Mutating an antibody Fv against the Bkd operon transcriptional regulator

The target was the Bkd operon transcriptional regulator, a bacterial protein, and the sequence used may represent a single domain. Its site combined a helical face with neighbouring strands and loops.

Target sequence: MPISVFASIKLERQREEELERFNAAISRWPEVVDCYLMTGQRDYLLRIVVRDLHAYDRFLNEKLTRLDGVASIESSFALSQIKRSNQLPI

Starting Fv: VH: QVQLQESGPGLVKPSQTLSLTCSFSGFSLGNFLFGLGWIRQPSGKGLEWLAYIKIADSTGYNPSLKSRLTISKDTSKNQVSLKITSVTAADTAVYFCARHFNLIFLYWGQGTLVTVSS VL: DIQMTQSTSSLSASVGDRVTITCRASQRIDRYLAWYQQKPGKAVKLLIYYASYLEQGVPSRFSGSGSGTDYTLTISSLQQEDFATYFCQQHYDNTATFGQGTKLEIK

In silico complex, binder last:
């Protein structure tokens, strides 16, 4: 059973070049299934889907933390998915 | 891959300070929610968590032992250390180092026996 | 201070049996619970995390369930290599507390 971990990212700087670099890196990683540029104090919210916590550890060490300009990462393990809908309520 | 090796004095006299070291390889310490922790097991008894350390020197201690425990890291040597002050015979145990995610202990070392005896 | 109780210290069972080991927390831990296996002279092995997630390399005959204060580990068809001591562990409030263990022995 795969796991989902939500990563909240803060960049050191939010210049266009840094955002473009981050976006390009994220786009290459199949583990990142959702990525949102966020308002507020944090910059990105990612949903990372991996096989287990060992795979998440490897993803962090080999990919995400190797990006220049990442100031902090906060991770939240998704205990269960209560609802998922592909239809927008409009 | 991930490797953890505990080392300690083997024998410690009562009232002294017990110092333990965990040497590790195959991962970077303190990257976000992953870290190292110490657990002990007296002979024929259960497991007792002692301390953890993770990113930005965030530490935590077993409340019943907190006044006697100090956990620290040396990232240049890939080591985490635990000190236990004022030891007694009750501190005789096998001491384990383990890599953790929010106190889920994913990888455990083989353990090192410490005997507290006169 | 959260205490973890495994009310059964020892169980006898035969290969092929379905075995259930229980664990109770002194307060709600909301699925912040892990299960471990220990064999004499061996490193401790994580089996289940967050109450029901199977660790890498753990056979599918192992499963975990529970919520709130009451949790179980189930082995659906016991194998020879499963005779060991099993510990539950909470990690709800940035502390860790283990149950006393349940030793699973050959009947």
């Amino acid at each position: 059973m795969p796991i989902s971990v939500f990563a909240s990212i803060k960049l050191e700087r939010q210049r266009e070049e840094e955002l473009e670099r981050f976006n390009a890196a994220i786009s290459r990683w199949p583990e990142v299934v959702d990525c949102y540029l966020m308002t507020g104090q944090r910059d990105y919210l990612l949903r990372i889907v991996v096989r287990d916590l060992h795979a998440y550890d490897r993803f962090l060490n080999e990919k995400l933390t190797r990006l220049d300009g990442v100031a902090s990462i906060e991770s939240s393990f998704a205990l269960s998915q209560i609802k998922r809908s592909n239809q927008l309520p409009i | 891959q991930v490797q953890l090796q505990e080392s300690g004095p083997g024998l410690v006299k009562p009232s002294q300070t017990l110092s333990l070291t965990c040497s590790f390889s195959g991962f970077s310490l303190g990257n976000f929610l992953f870290g190292l922790g110490w657990i002990r097991q007296p002979s024929g008894k259960g497991l007792e968590w002692l301390a953890y350390i993770k990113i930005a020197d965030s530490t935590g201690y077993n409340p019943s032992l907190k006044s006697r425990l100090t956990i620290s890291k040396d990232t240049s040597k890939n080591q985490v250390s635990l000190k236990i002050t004022s030891v007694t015979a009750a501190d005789t145990a096998v001491y384990f180092c383990a890599r953790h995610f929010n106190l889920i202990f994913l990888y455990w070392g083989q353990g090192t026996l410490v005997t507290v005896s006169s | 201070d959260i205490q973890m109780t495994q009310s059964t210290s020892s169980l006898s069972a035969s290969v092929g049996d379905r075995v259930t080991i229980t664990c109770r927390a002194s307060q709600r831990i909301d699925r912040y619970l892990a299960w471990y296996q220990q064999k004499p002279g061996k490193a401790v092995k994580l089996l289940i995390y967050y109450a029901s997630y199977l660790e890498q390399g753990v056979p599918s005959r192992f499963s975990g369930s529970g919520s709130g204060t009451d949790y179980t580990l189930t082995i659906s068809s016991l194998q020879q290599e499963d005779f060991a001591t099993y510990f539950c562990q909470q990690h709800y409030d940035n502390t860790a507390t283990f149950g006393q263990g349940t030793k699973l022995e050959i009947k």

All structures and binding outcomes described here came from computation, and none was measured. Antibody residues are marked HC (heavy chain) or LC (light chain) and numbered sequentially along each chain; unmarked residues belong to the target.

In the starting model, HC Phe34 and HC Phe101 covered the helical residues Leu53, Tyr56 and Leu60, while HC Arg99 formed a salt bridge with Asp57. HC Phe32 reached the strand at Ser72 and Ile73, and LC tyrosines gathered around Phe77 and Leu79. This design was the first lead.

The first candidate combined HC Phe34 to Asn with LC Tyr53 to Ile. Relative to the current lead, it made the predicted interaction far weaker. The phenylalanine had rested against Tyr56, Asp57 and Leu60, and the tyrosine against Ile3, Phe77 and Leu79, also hydrogen bonding to the Leu79 backbone. No reliable pose emerged, and the loss of either ring could have been responsible.

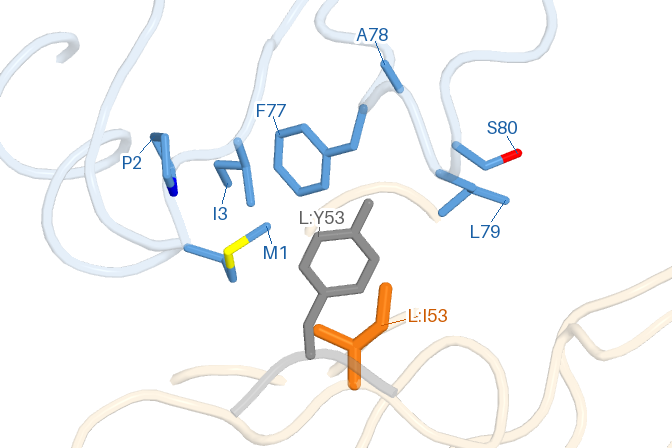
LC Tyr53 to Ile, with the old side chain gray, the new one orange, and target residues including Ile3, Phe77 and Leu79 blue. Throughout, dashed lines are the polar contacts of just the one model drawn; the text follows the consensus of the predictions, so the two can differ.

For HC Gly30 to Asn, the prediction was better binding. This CDR-H1 glycine had no stable target contact, and asparagine only grazed Thr65, so contacts hardly explained the gain. The candidate became the current lead.

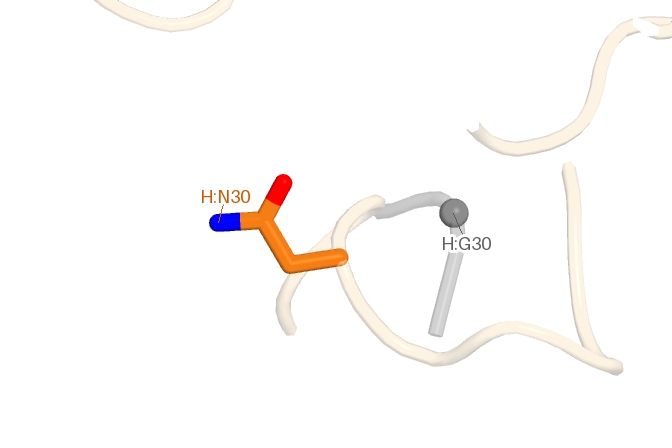
HC Gly30 to Asn, with the old binder laid onto the new pose and no target residue near enough to draw.

The LC Glu55 to Ser variant was expected to be less able to bind. The CDR-L2 glutamate had hydrogen bonded to His54, which the shorter serine scarcely reached. New hydrogen bonds from the HC Leu106 backbone to His54 and from LC Tyr49 to the Leu53 backbone apparently did not compensate, and the lead stood.

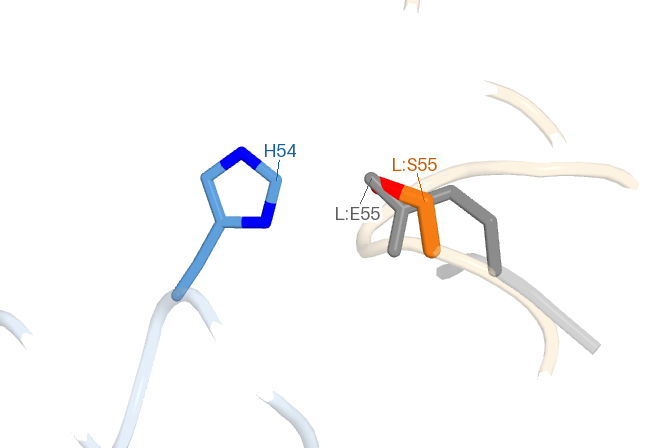
LC Glu55 to Ser, beside target His54.

Relative to the current lead, HC Asn102 to Gln with LC Glu55 to Ser weakened the modelled interaction. In CDR-H3, glutamine brushed Ser75 where asparagine had made no lasting contact, while serine again gave up the hydrogen bond to His54. The pair was not kept.

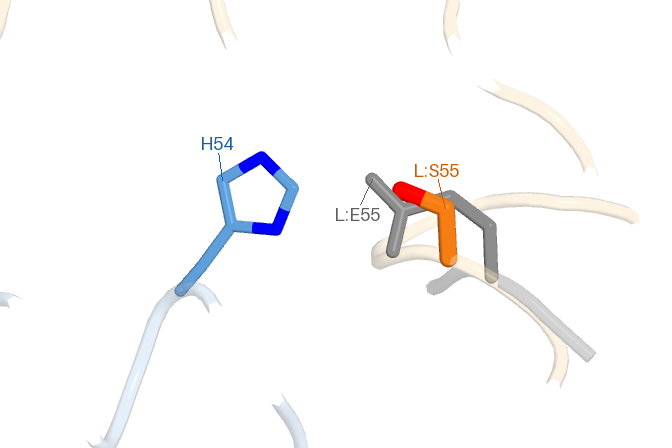
The LC Glu55 to Ser mutation of this pair, with target His54.

For HC Asn102 to Gln alone, the computed verdict was far worse, and the lead stayed. The asparagine had no steady contact to lose, and the mutant could not be placed reliably, leaving unexplained why it fared worse than the preceding pair.

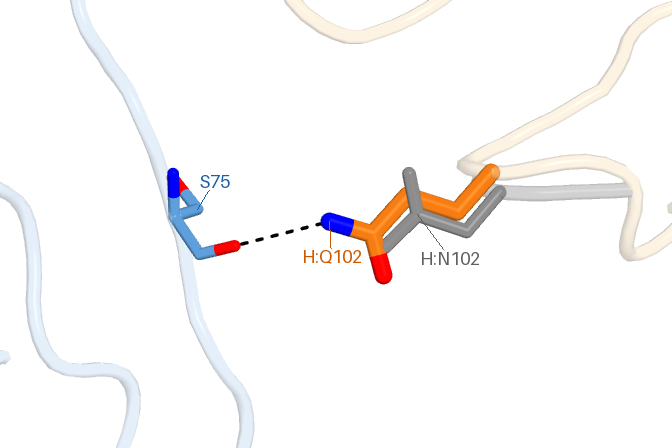
HC Asn102 to Gln, beside target Ser75.

Combining HC Leu33 to Gly with LC Glu55 to Ser was predicted to leave the Fv better able to bind. The CDR-H1 leucine had lain against Tyr56, Leu60, Ile73, Glu74 and Ser75, whereas glycine merely skimmed Ser75. Serine rearranged the hydrogen bonds around His54 as before. Since serine alone had been unfavorable, the gain presumably depended on glycine, perhaps through relieved crowding or a freer backbone. Both mutations entered the lead.

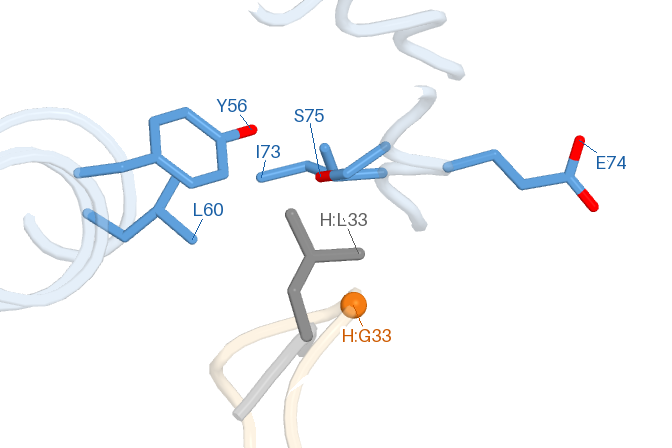
HC Leu33 to Gly, with target Tyr56, Leu60, Ile73, Glu74 and Ser75.

Against this new lead, HC Phe32 to Thr with HC Leu106 to Asp made the predicted interaction far weaker. The ring had covered Ala71, Ser72 and Ile73, and the CDR-H3 leucine had met Leu53 and His54. Shrinking the former or placing a charge beside Leu53 could each be costly, but the pair gave no dependable pose and was dropped.

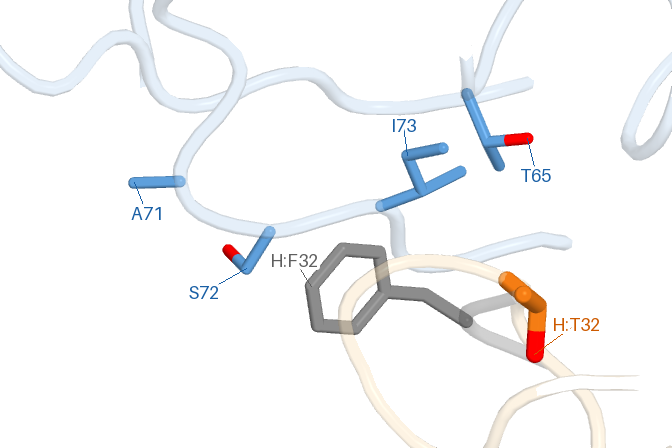
HC Phe32 to Thr, with target Thr65, Ala71, Ser72 and Ile73.

For HC Phe32 to Met with HC Asn102 to Gln, the prediction was better binding. Flexible methionine kept the contacts from Ala71 to Ile73 and added Val70. Glutamine, one methylene longer than asparagine, turned a glancing contact with Ser75 into a hydrogen bond to its backbone. Neither could take sole credit, and glutamine's earlier showing suggested that its value depended on the surrounding residues. Both were carried forward.

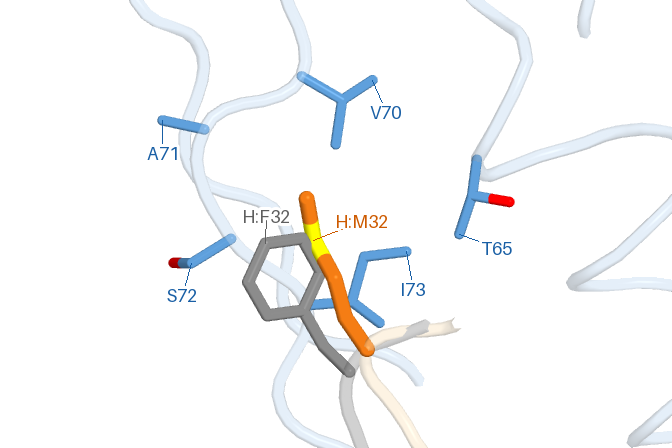
HC Phe32 to Met, with target Thr65 and Val70 through Ile73.

The LC Tyr50 to Thr variant was expected to be far less able to bind. Threonine still touched Phe77 and Leu79 from CDR-L2, but probably could not cover them as a broad ring did. Contacts also shifted elsewhere, with HC Asn31 losing its hydrogen bonds to Asp57. Tyrosine was retained.

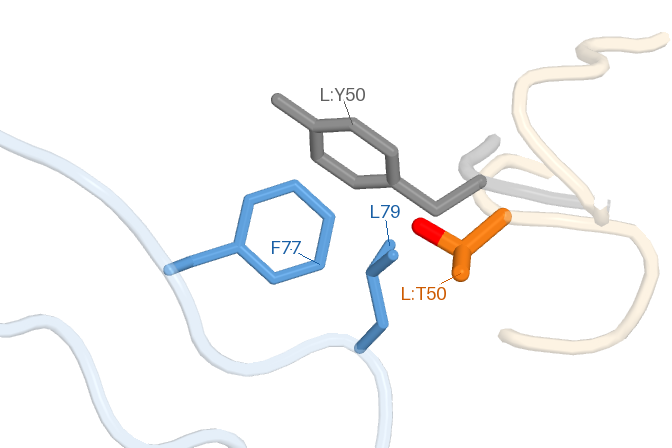
LC Tyr50 to Thr, with target Phe77 and Leu79.

Relative to the current lead, HC Gln102 to Ala greatly weakened the computed interaction. Alanine lost the hydrogen bond to the Ser75 backbone, and HC Asn31 again lost its bonds to Asp57. In this background, a long polar side chain appeared to help secure the strand, and glutamine stayed.

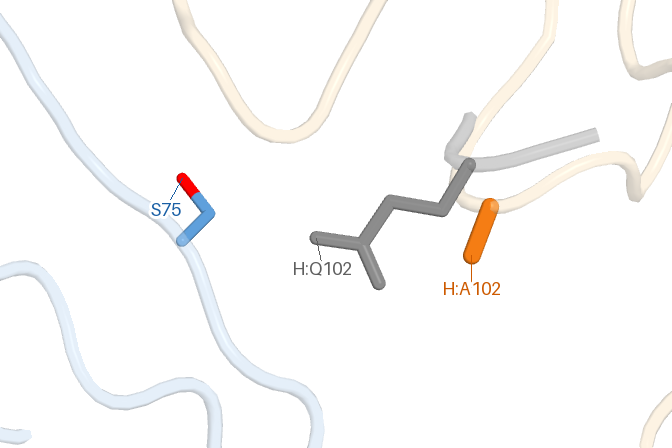
HC Gln102 to Ala, beside target Ser75.

For HC Asn31 to Ser with LC Tyr53 to Asn, the modelled outcome was far worse. HC Asn31 had hydrogen bonded to Asn61 and to the side chain and backbone of Asp57; serine held only Asn61. The new LC asparagine lost the bond to the Leu79 backbone and hardly reached Ile3 or Phe77. Either loss could have mattered, and neither mutation was kept.

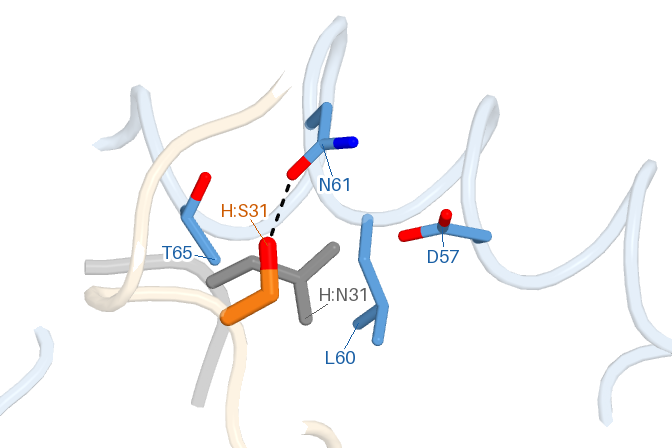
HC Asn31 to Ser, with target Asp57, Leu60, Asn61 and Thr65.

The candidate carrying HC Met32 to Leu and LC Ser55 to Tyr was predicted to be far less able to bind, and was set aside. Branched leucine might fit Val70 through Ile73 less well than methionine, or tyrosine might crowd His54, which serine only brushed. Without a trustworthy pose, both ideas remained conjecture.

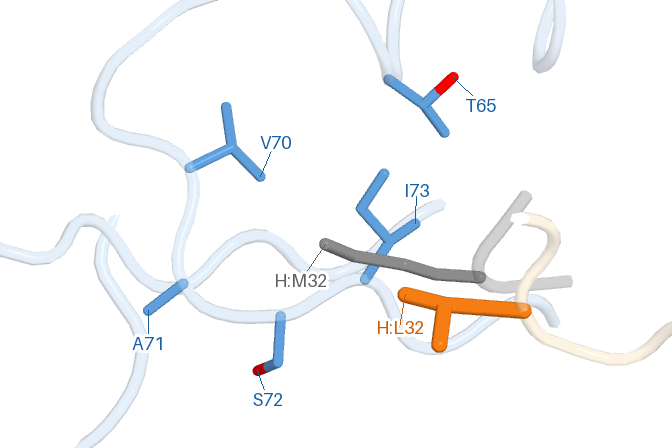
HC Met32 to Leu, with target Thr65 and Val70 through Ile73.

Compared with the current lead, HC Arg99 to Tyr with LC Tyr50 to Leu made the modelled interaction much weaker. The CDR-H3 salt bridge to Asp57 gave way to a hydrogen bond and packing, while leucine still met Phe77 and Leu79. The effects of losing the charge and the LC ring could not be separated, and the lead was unchanged.

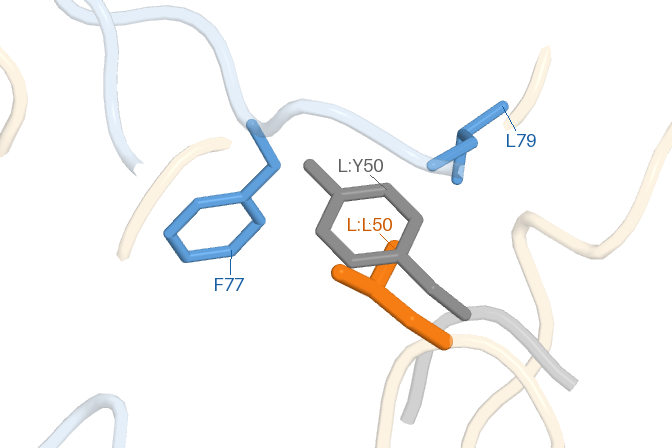
LC Tyr50 to Leu, with target Phe77 and Leu79.

For LC Tyr50 to Phe, the prediction was essentially no difference. Phenylalanine preserved the packing against Phe77 and Leu79, suggesting that the ring mattered more than the hydroxyl. The lead kept tyrosine.

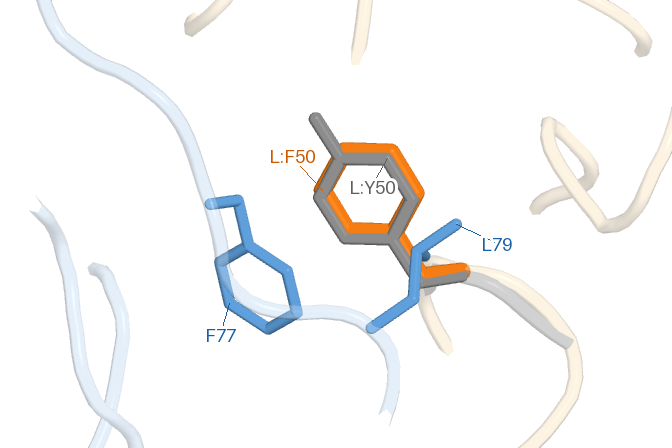
LC Tyr50 to Phe, with target Phe77 and Leu79.

The LC Tyr50 to Asn variant was expected to be much less able to bind, and was not adopted. It yielded no reliable pose, but a small polar amide would plausibly be a poor substitute for a ring against hydrophobic Phe77 and Leu79.

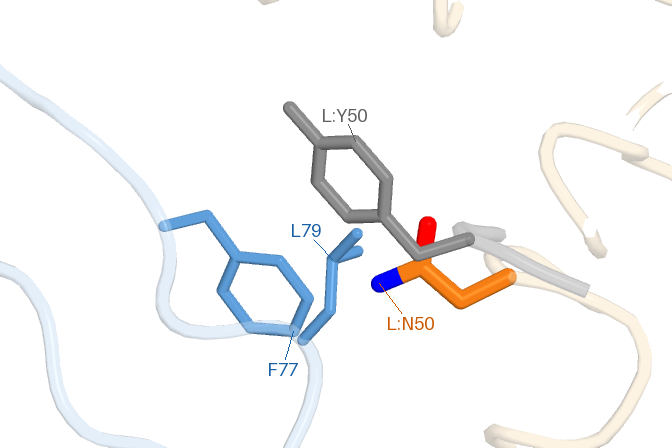
LC Tyr50 to Asn, with target Phe77 and Leu79.

Relative to the current lead, HC Ser28 to Gly made the predicted interaction neither appreciably stronger nor weaker. Both residues only grazed Asn61, consistent with a peripheral position in CDR-H1. Serine remained.

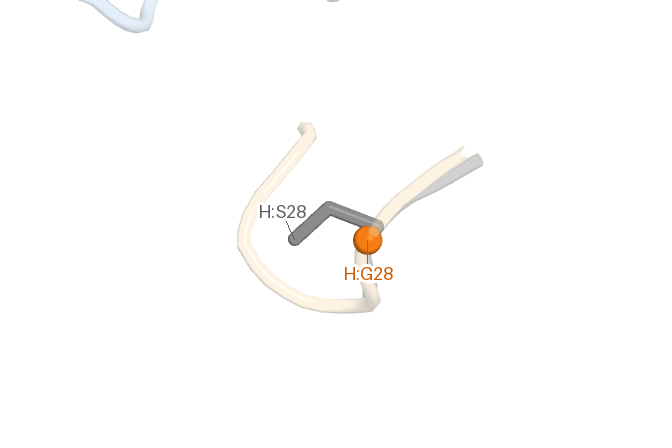
HC Ser28 to Gly, with no target residue near enough to draw.

For LC Arg31 to Ser, computed binding was about the same. The CDR-L1 arginine lightly touched Leu79 and Ser80, and serine made no persistent contact, so those touches probably contributed little. The lead kept arginine.

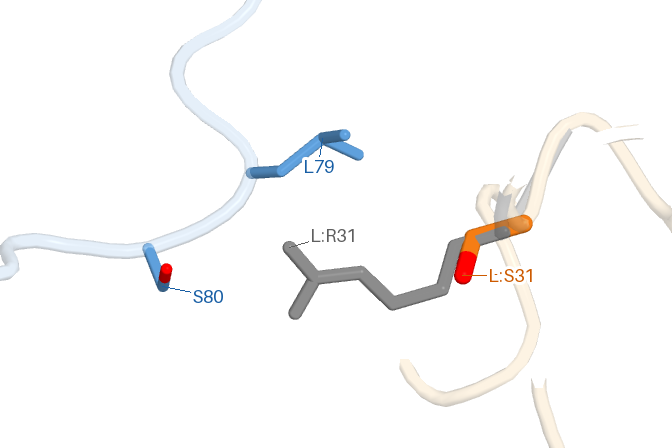
LC Arg31 to Ser, with target Leu79 and Ser80.

The HC Asn31 to Gln variant was predicted to be less able to bind. Glutamine still met Leu60, bonded to Asn61 and also reached Thr65, but lost the hydrogen bonds to Asp57, while HC Met32 and HC Phe101 shed some packing. The extra methylene probably displaced the amide, and asparagine was retained.

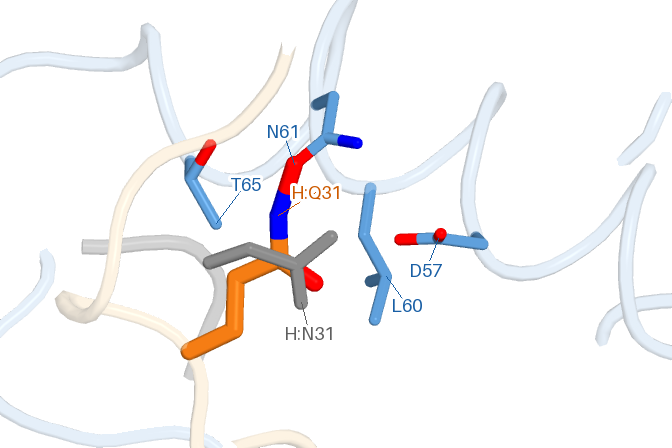
HC Asn31 to Gln, with target Asp57, Leu60, Asn61 and Thr65.

The best design overall carried HC Gly30 to Asn, HC Phe32 to Met, HC Leu33 to Gly, HC Asn102 to Gln and LC Glu55 to Ser. It was predicted to bind far better than the starting Fv, with a confidently modelled interface.

Final Fv: VH: QVQLQESGPGLVKPSQTLSLTCSFSGFSLNNMGFGLGWIRQPSGKGLEWLAYIKIADSTGYNPSLKSRLTISKDTSKNQVSLKITSVTAADTAVYFCARHFQLIFLYWGQGTLVTVSS VL: DIQMTQSTSSLSASVGDRVTITCRASQRIDRYLAWYQQKPGKAVKLLIYYASYLSQGVPSRFSGSGSGTDYTLTISSLQQEDFATYFCQQHYDNTATFGQGTKLEIK

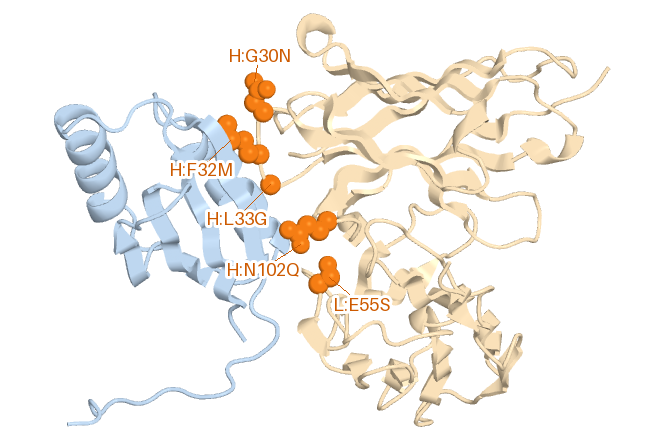
The whole final complex, with the target pale blue, the binder pale orange and side chains that differ from the start as orange spheres.

On the helical face, the predictions favored hydrophobic cover beside well-placed polar groups. HC Phe34, HC Phe101, HC Ile104, HC Leu106 and LC Tyr49 together covered Leu53, Tyr56 and Leu60, while HC Tyr107 and LC Gln56 met His54. Asp57 was paired with the positive charge of HC Arg99 and the short amide of HC Asn31, although only the latter was tested alone.

Along the strands and loops, they favored flexible HC Met32, tiny HC Gly33 and hydrogen-bonding HC Gln102 in combination, and an aromatic ring at LC position 50, with LC Tyr53 alongside on Phe77. They disfavored the nonaromatic residues tried at LC position 50, a longer amide at HC position 31, alanine at HC position 102, and paired mutations that put small polar or charged groups on the hydrophobic patches. Peripheral HC Ser28 and LC Arg31 tolerated smaller residues, whereas HC Gln102 and LC Ser55 were favored only in company with other mutations.